# Side-chain choices in a minibinder against a histidine-containing phosphotransfer protein

The target is a histidine-containing phosphotransfer protein from malvid plants, or possibly one domain of it. The site is mostly helical, with leucine, phenylalanine, valine and methionine side chains alongside polar and charged ones.

Target sequence: MESKHVHEQIAAMRQSFFNEEVLNENFSQLEQLEGKDNPNFVEEVFTMYLRDSIAFLETIEEAMKTIPIDSTKMDSILHQLKGSSASVGANKVLKEVNKTRQVLGKGNLERTKASILELRKEYDNFKAKLEPYFQI

Starting 69-residue minibinder: SMPERSVARNAEKFANGSPPQRHLLYGLIYLYVAEDPEAMYRELAESIEDPEILAIFEEILAELKRAAQ

Backbone model:
Amino acid sequence: MESKHVHEQIAAMRQSFFNEEVLNENFSQLEQLEGKDNPNFVEEVFTMYLRDSIAFLETIEEAMKTIPIDSTKMDSILHQLKGSSASVGANKVLKEVNKTRQVLGKGNLERTKASILELRKEYDNFKAKLEPYFQI
Amino acid sequence: SMPERSVARNAEKFANGSPPQRHLLYGLIYLYVAEDPEAMYRELAESIEDPEILAIFEEILAELKRAAQ
């Protein structure tokens, strides 16, 4: 009884992430990599993803304090964050990364600052939703 | 199943590694999950400087192509 309710809650949380487009089908593909030999793989990848992503974001945010901004360095970091977000299926974070790369490429400093704030907000939302799912 | 074993085999190399090695793990996972792994490889190859690492990604891409036959 109790175990069945917890399983149903976890499944409902997972489904909500797809319904809200927080996750995309790449997450489903990532789940297929987990098996008996690596039973915690998805959780380990997400723990690593959250840690690496905040480090990237902090570096980007610090780089914005220096004028003129080093747009090549910022785009290199955003490119890495794009790759990791795509790999884990972090759909909304990925969309914000792509928007930030586009705005940065146009050279508008104020729009780039605004886009980075939205990217950080989306990362915070992602973390707040996924940490309870993995209980980390 | 063949791509899964390839990813698992290489993932253990990188999972407990330095930040550059964890970046490679994301690249490895993306090659597996991507709808167009060859296009992703071309993008990754432009940002990777170490030829030994590029050779690992090329071998994984070749394994994915064989598995798709």
């Amino acid at each position: 009884m109790e175990s069945k309710h917890v399983h149903e809650q976890i499944a409902a949380m997972r489904q909500s992430f797809f319904n809200e487009e927080v996750l995309n089908e790449n997450f489903s593909q990532l789940e297929q990599l987990e098996g008996k030999d690596n039973p915690n793989f998805v959780e380990e990848v997400f723990t690593m993803y959250l840690r690496d992503s905040i480090a990237f974001l902090e570096t980007i945010e610090e780089a914005m304090k220096t004028i003129p901004i080093d747009s090549t360095k910022m785009d290199s970091i955003l490119h890495q964050l794009k790759g990791s977000s795509a790999s884990v299926g972090a759909n909304k974070v990925l969309k914000e990364v792509n928007k930030t790369r586009q705005v940065l490429g146009k050279g508008n400093l104020e729009r780039t600052k605004a886009s980075i704030l939205e990217l950080r907000k989306e990362y915070d939302n992602f973390k707040a939703k996924l940490e309870p799912y993995f209980q980390i | 199943s063949m791509p899964e074993r390839s990813v698992a085999r290489n993932a253990e190399k990188f999972a407990n590694g330095s930040p550059p090695q964890r970046h490679l793990l994301y690249g490895l996972i993306y090659l597996y999950v991507a709808e167009d792994p060859e296009a992703m490889y071309r993008e990754l190859a432009e940002s990777i400087e170490d030829p030994e690492i590029l050779a690992i990604f090329e071998e994984i891409l070749a394994e994915l192509k064989r598995a798709a036959q």

All structures and binding outcomes here come from a structure prediction model, and none is measured. Each step is made on the running best and compared with it.

## Helix 2 opposite the target's Asp52 and Leu33

Step 1. With aspartate in place of Arg22, the binder is predicted to grip the target worse. Arg22 lies against the target's Met48 and forms a salt bridge with its Asp52, despite the target's Arg51 nearby. The variant cannot be placed with confidence, but swapping that attraction for two neighbouring negative charges is a plausible cost.

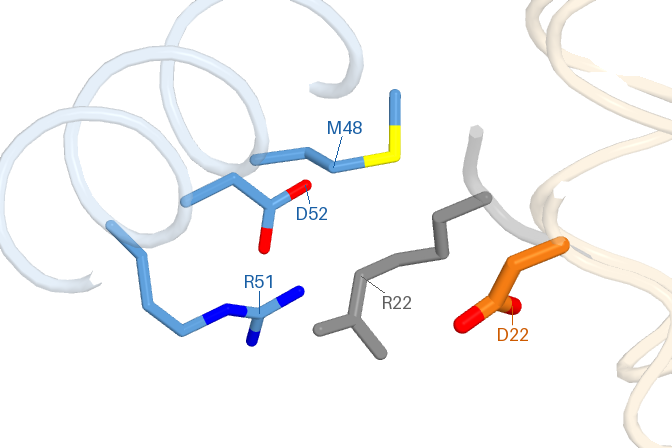
Aspartate (orange) in place of Arg22 (gray), overlaid on the earlier pose, with target Met48, Arg51 and Asp52 in blue. Only one of the repeated predictions is pictured each time, with dashes for its possible hydrogen bonds; the text follows the consensus of the predictions, so the two can differ.

Step 2. Here's the takeaway for glycine in place of Arg22: predicted binding deteriorates. Again no reliable pose emerges. Glycine adds no negative charge, so losing arginine's contacts may be enough to hurt, although glycine also tends to destabilize helices.

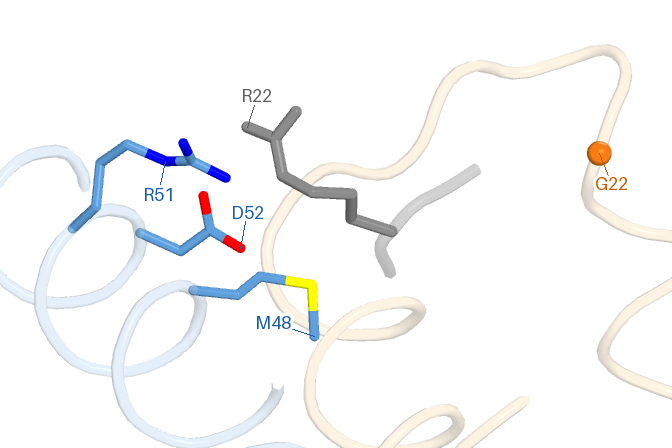
Glycine in place of Arg22, overlaid on the earlier pose, with target Met48, Arg51 and Asp52.

Step 3. For phenylalanine in place of Tyr32 plus lysine in place of Val33, the prediction is weaker binding than the running best. The binder's Tyr32 rests on target Leu33, and its Val33 on target Asn26 and Gln29. The variant's placement is uncertain, and the lost hydroxyl cannot be separated from the added charge.

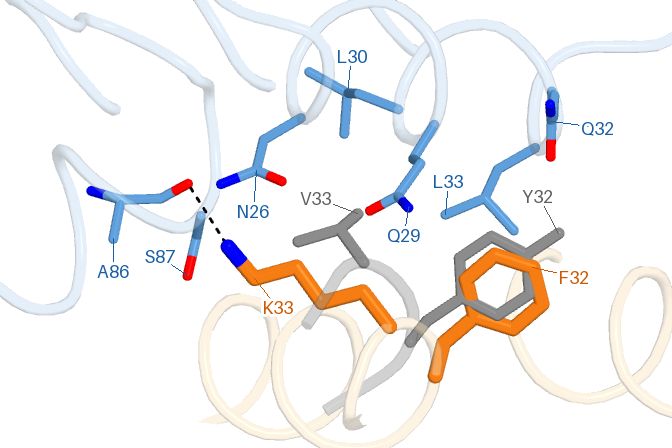
Phenylalanine in place of Tyr32 and lysine in place of Val33, near target Asn26, Gln29 and Leu33.

## Helices 1 and 2, from the target's Gly35 to Ser87

Step 4. Following two mutations, isoleucine in place of Ala15 and glutamate in place of Tyr30, the modelled complex is far more stable. On helix 1, Ala15 only grazes target Met48, whereas isoleucine reaches target Glu44. On helix 2, Tyr30 lies against target Ala86 and Ser87, with a backbone hydrogen bond to the serine; glutamate hydrogen-bonds to it through its side chain.

The binder shifts, bringing helix 1 onto target Gly35 and Asp37 and giving up some helix 2 contacts. Better filling at 15 or a better polar match at 30 could be responsible, but neither is isolated. Both mutations are carried forward.

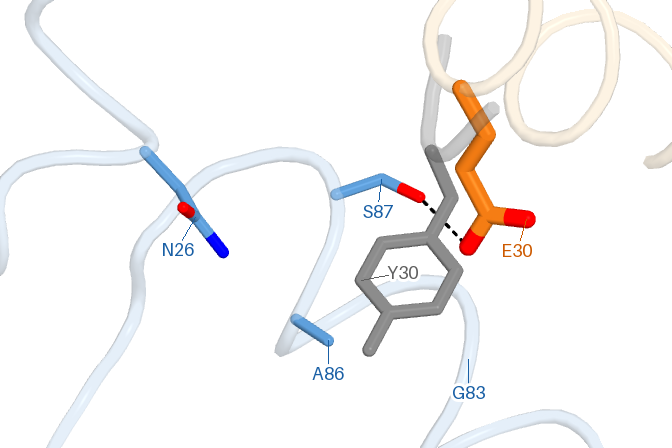
Glutamate in place of Tyr30, near target Gly83, Ala86 and Ser87.

Step 5. The variant with leucine in place of Arg5 has a predicted affinity similar to the running best. Arg5, on helix 1, leans on target Asp37, which leucine hardly reaches. That contact apparently contributes little, and Arg5 stays.

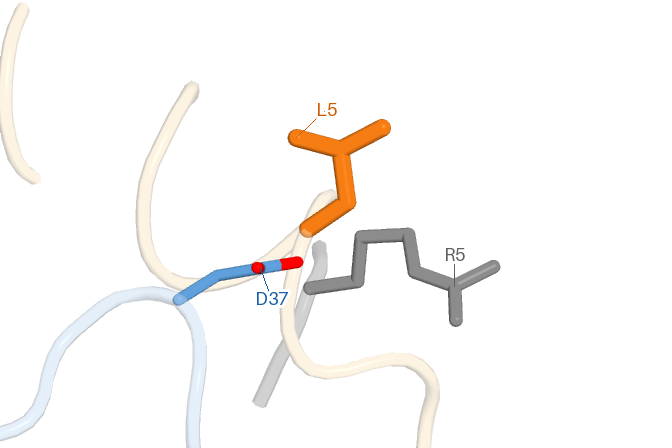
Leucine in place of Arg5, beside target Asp37.

Step 6. If we introduce histidine in place of Leu25, we can expect much looser binding. Leu25, on helix 2, meets target Met48, and the variant has no dependable pose. A polar ring probably suits that greasy methionine less well than leucine does.

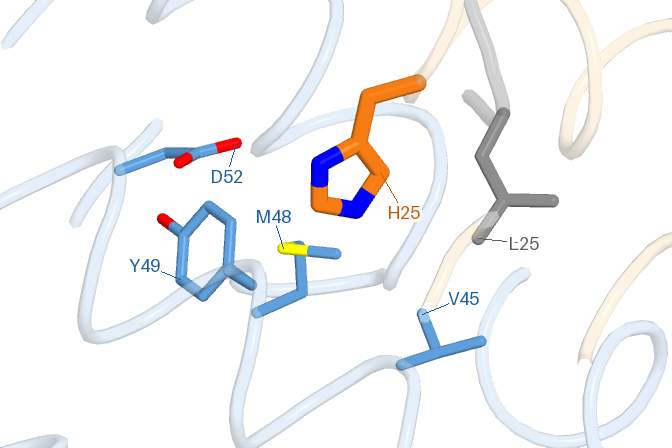
Histidine in place of Leu25, near target Val45, Met48 and Tyr49.

Step 7. With alanine in place of Glu4, the binder is predicted to grip far better. Glu4, early in helix 1, hydrogen-bonds to the backbone of target Gly35 but sits close to the negatively charged target Asp37. Alanine still touches Gly35 and makes a backbone hydrogen bond to target Asn38, while the binder's Glu30 settles against target Ser87. Relief of charge repulsion likely outweighs the lost bond. Ala4 joins the running best.

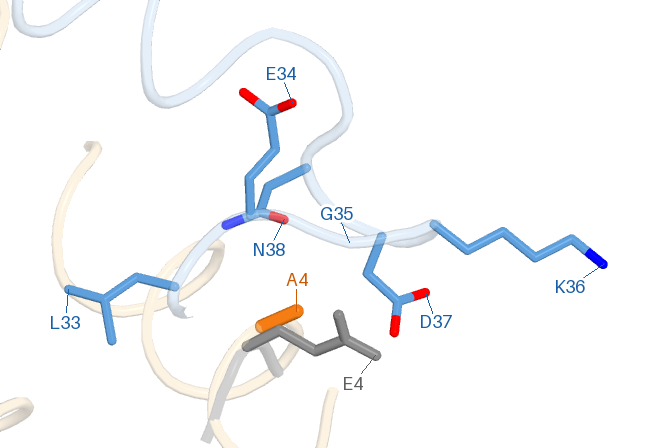
Alanine in place of Glu4, near target Gly35, Asp37 and Asn38.

Step 8. The takeaway for valine in place of Ile15 plus proline in place of Leu25 is that computed binding deteriorates sharply. Ile15 now touches target Glu44 and Met48, whereas valine keeps only Glu44. Proline still meets Met48, but the pose moves and the binder's Arg22 leaves that methionine. Proline may distort helix 2, though the shorter valine could share the blame.

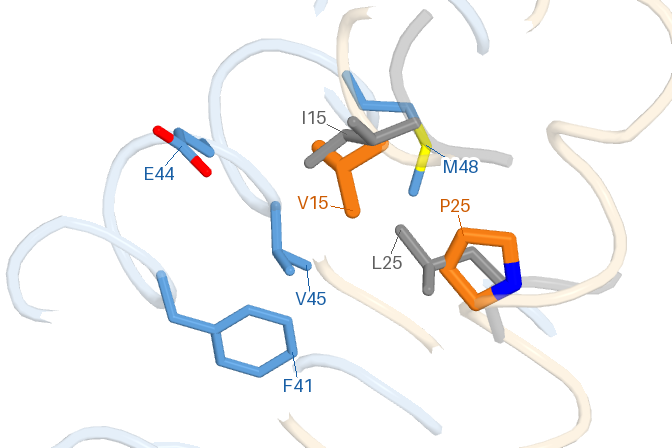
Valine in place of Ile15 and proline in place of Leu25, near target Glu44 and Met48.

Step 9. For methionine in place of Val7 plus histidine in place of Val33, the computed call is greatly weakened binding. Methionine keeps valine's partners, target Leu33 and Phe41. Histidine leaves target Leu33, hydrogen-bonds to the backbone of target Asn26 and reaches target Ser87. The binder's Ile29 also comes off Leu33, so extra bulk at either position may disturb the hydrophobic fit.

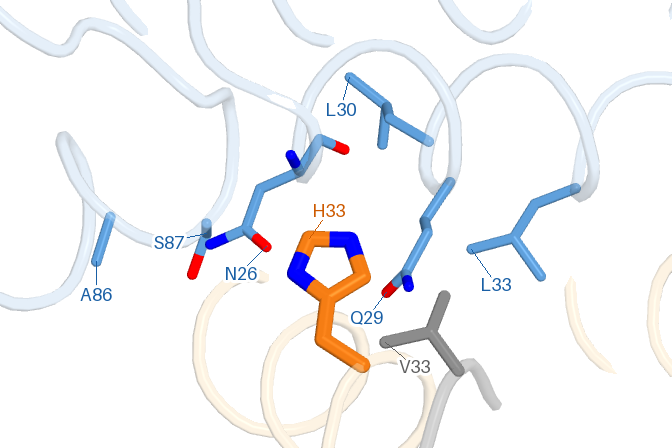
Histidine in place of Val33, near target Asn26, Gln29, Leu33 and Ser87.

## The N-terminal ends of helices 1 and 2

Step 10. Following a mutation to lysine in place of Arg22, the modelled complex is less stable. Arginine touches target Met48 and Arg51 and pairs with target Asp52, while lysine holds no consistent contact. Positive charge alone seems insufficient. Arginine's reach and broad guanidinium group would explain its advantage over all three replacements.

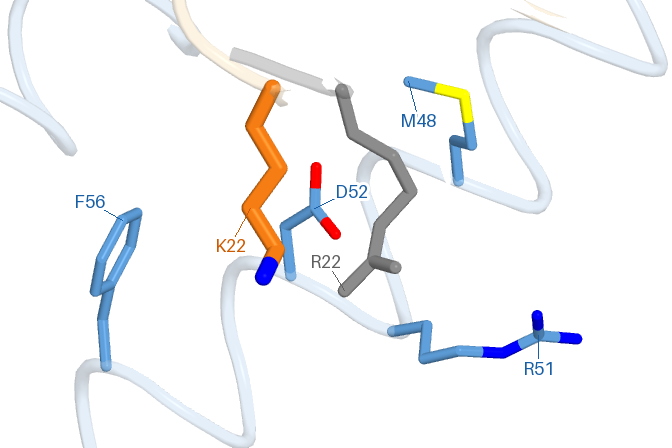
Lysine in place of Arg22, near target Met48, Arg51 and Asp52.

Step 11. The variant with tyrosine in place of Pro3 has far lower predicted affinity. Proline only brushes target Leu33, and tyrosine finds no lasting partner, so local contacts don't explain the drop. Elsewhere, the binder's Tyr26 changes contacts and its Ile29 loses target Leu33, suggesting an indirect effect.

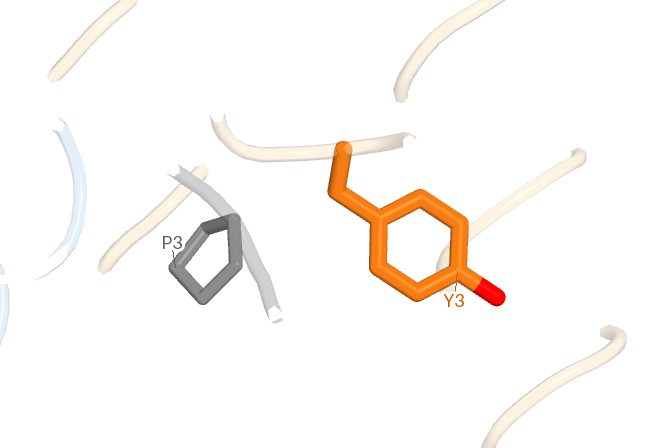
Tyrosine in place of Pro3, with the old binder overlaid on the new pose.

Step 12. If we introduce arginine in place of His23, we can expect tighter binding. Histidine simply rests against target Gln80; arginine keeps that contact and adds a hydrogen bond, plausibly because its longer side chain brings a donor to the amide. The pose shifts too: the binder's Ile15 gains target Val45 and its Tyr26 bonds to the backbone of target Met48, while its Leu25 leaves that methionine. Arg23 is carried forward.

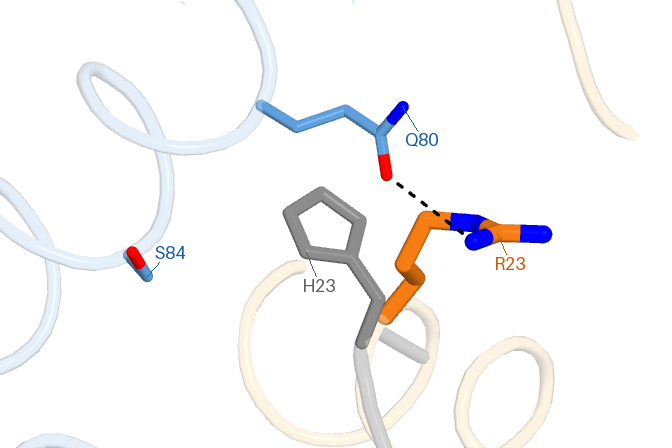
Arginine in place of His23, near target Gln80 and Ser84.

## Around the target's Gln80, Ser87 and Leu30

Step 13. With glutamine in place of Glu30, the binder is predicted to grip far worse. Glutamate now touches target Gly83, and glutamine touches both that glycine and target Ser87. However, the binder's Tyr26 loses its bond to the target's Met48 backbone and its packing against target Tyr49. The charge may help set the pose, though no direct charge partner is evident.

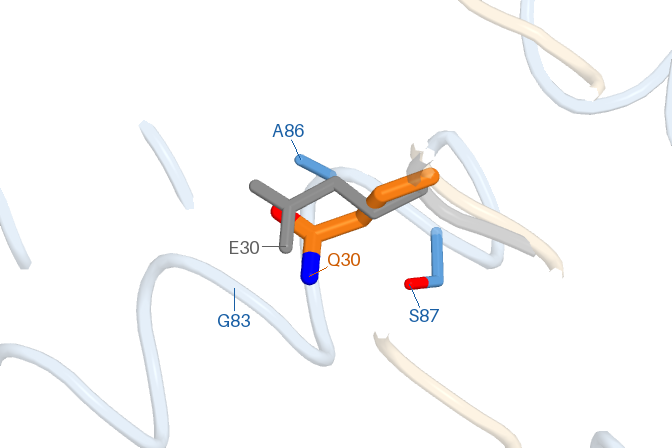
Glutamine in place of Glu30, near target Gly83, Ala86 and Ser87.

Step 14. Here's the takeaway for phenylalanine in place of Ile29: predicted binding deteriorates. Isoleucine sits among the target's Leu30, Leu33, Val45 and Ser87. The ring keeps these and adds target Phe41, but hydrogen bonds disappear between binder Tyr26 and target Met48, and between binder Glu43 and target His79. The larger side chain seems to fit at the expense of other contacts.

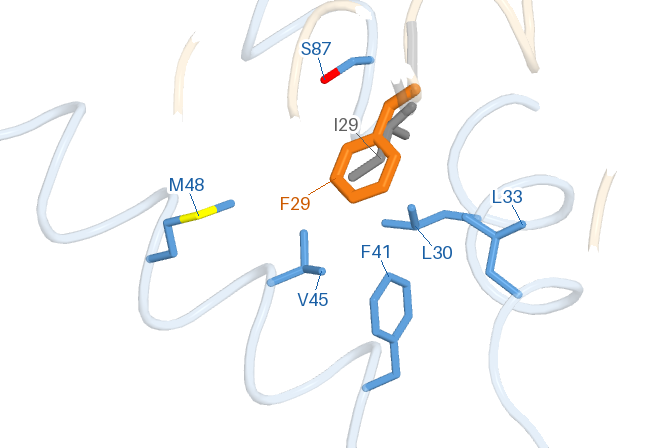
Phenylalanine in place of Ile29, among target Leu30, Leu33, Phe41 and Val45.

Step 15. For leucine in place of Arg23, the prediction is much weaker binding than the running best. Leucine cannot replace arginine's hydrogen bond to target Gln80 and lies against target Phe56 instead. The binder's Glu43 again loses target His79. Together with the histidine result, this suggests that position 23 needs a long polar side chain.

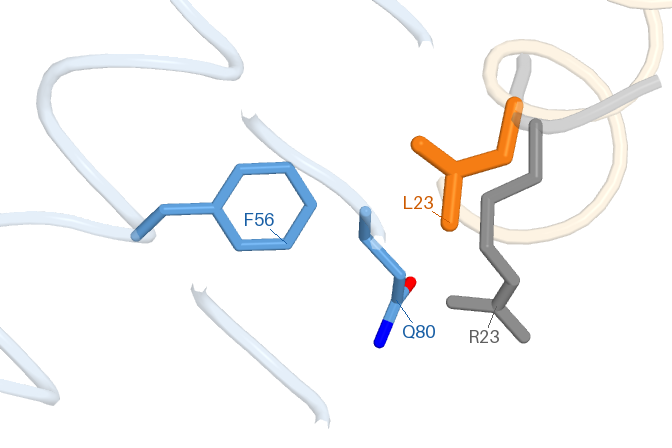
Leucine in place of Arg23, near target Phe56 and Gln80.

Step 16. Following the pair of tyrosine in place of Arg5 and serine in place of Ile29, the modelled complex is far less stable. Arg5 has no persistent contact by now, while Ile29 occupies the target's hydrophobic patch. The variant cannot be positioned reliably. Small, polar serine is the likelier cause, but it is not tested alone.

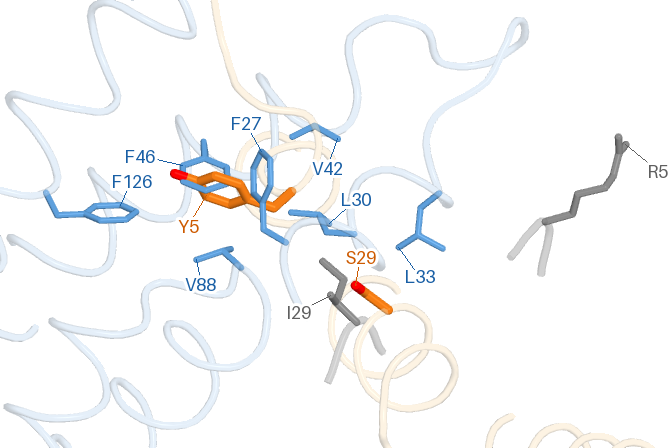
Tyrosine in place of Arg5 and serine in place of Ile29, overlaid on the earlier pose, with target Phe27, Leu30 and Leu33.

## The whole interface

The overall best is the step 12 design, carrying Ala4, Ile15, Arg23 and Glu30. It is predicted to bind far better than the start, with a confidently modelled interface.

Final sequence: SMPARSVARNAEKFINGSPPQRRLLYGLIELYVAEDPEAMYRELAESIEDPEILAIFEEILAELKRAAQ

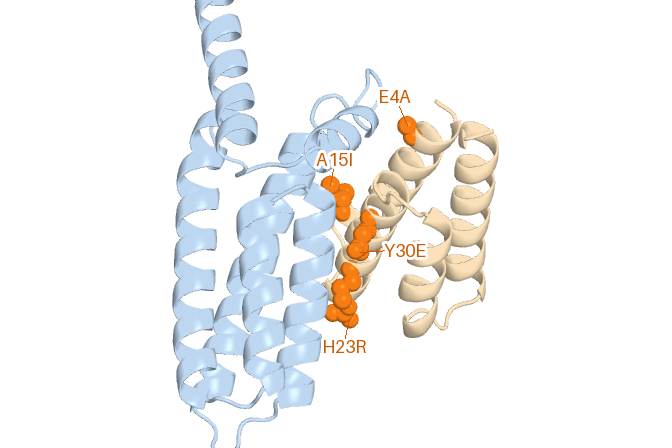
The final complex, with the target pale blue, the binder pale orange and side chains that differ from the start as orange spheres.

The predictions favor an interface built on the binder's helix 2. They prefer arginine at 22 for target Asp52, arginine at 23 for target Gln80, a medium-sized hydrophobe such as isoleucine at 29, and glutamate over glutamine at 30. The binder's Tyr26 and, on helix 3, Glu43 supply hydrogen bonds, though neither is varied. On helix 1, they favor a small neutral residue at 4 near target Asp37, and possibly isoleucine at 15, which is never changed alone.

They disfavor an acid at binder position 4, histidine at 25, leucine at 23, phenylalanine at 29 and tyrosine in place of Pro3. Paired mutations also caution against proline at 25, serine at 29 and larger residues at 7 and 33. An added contact is best judged by what the rest of the modelled interface gives up for it.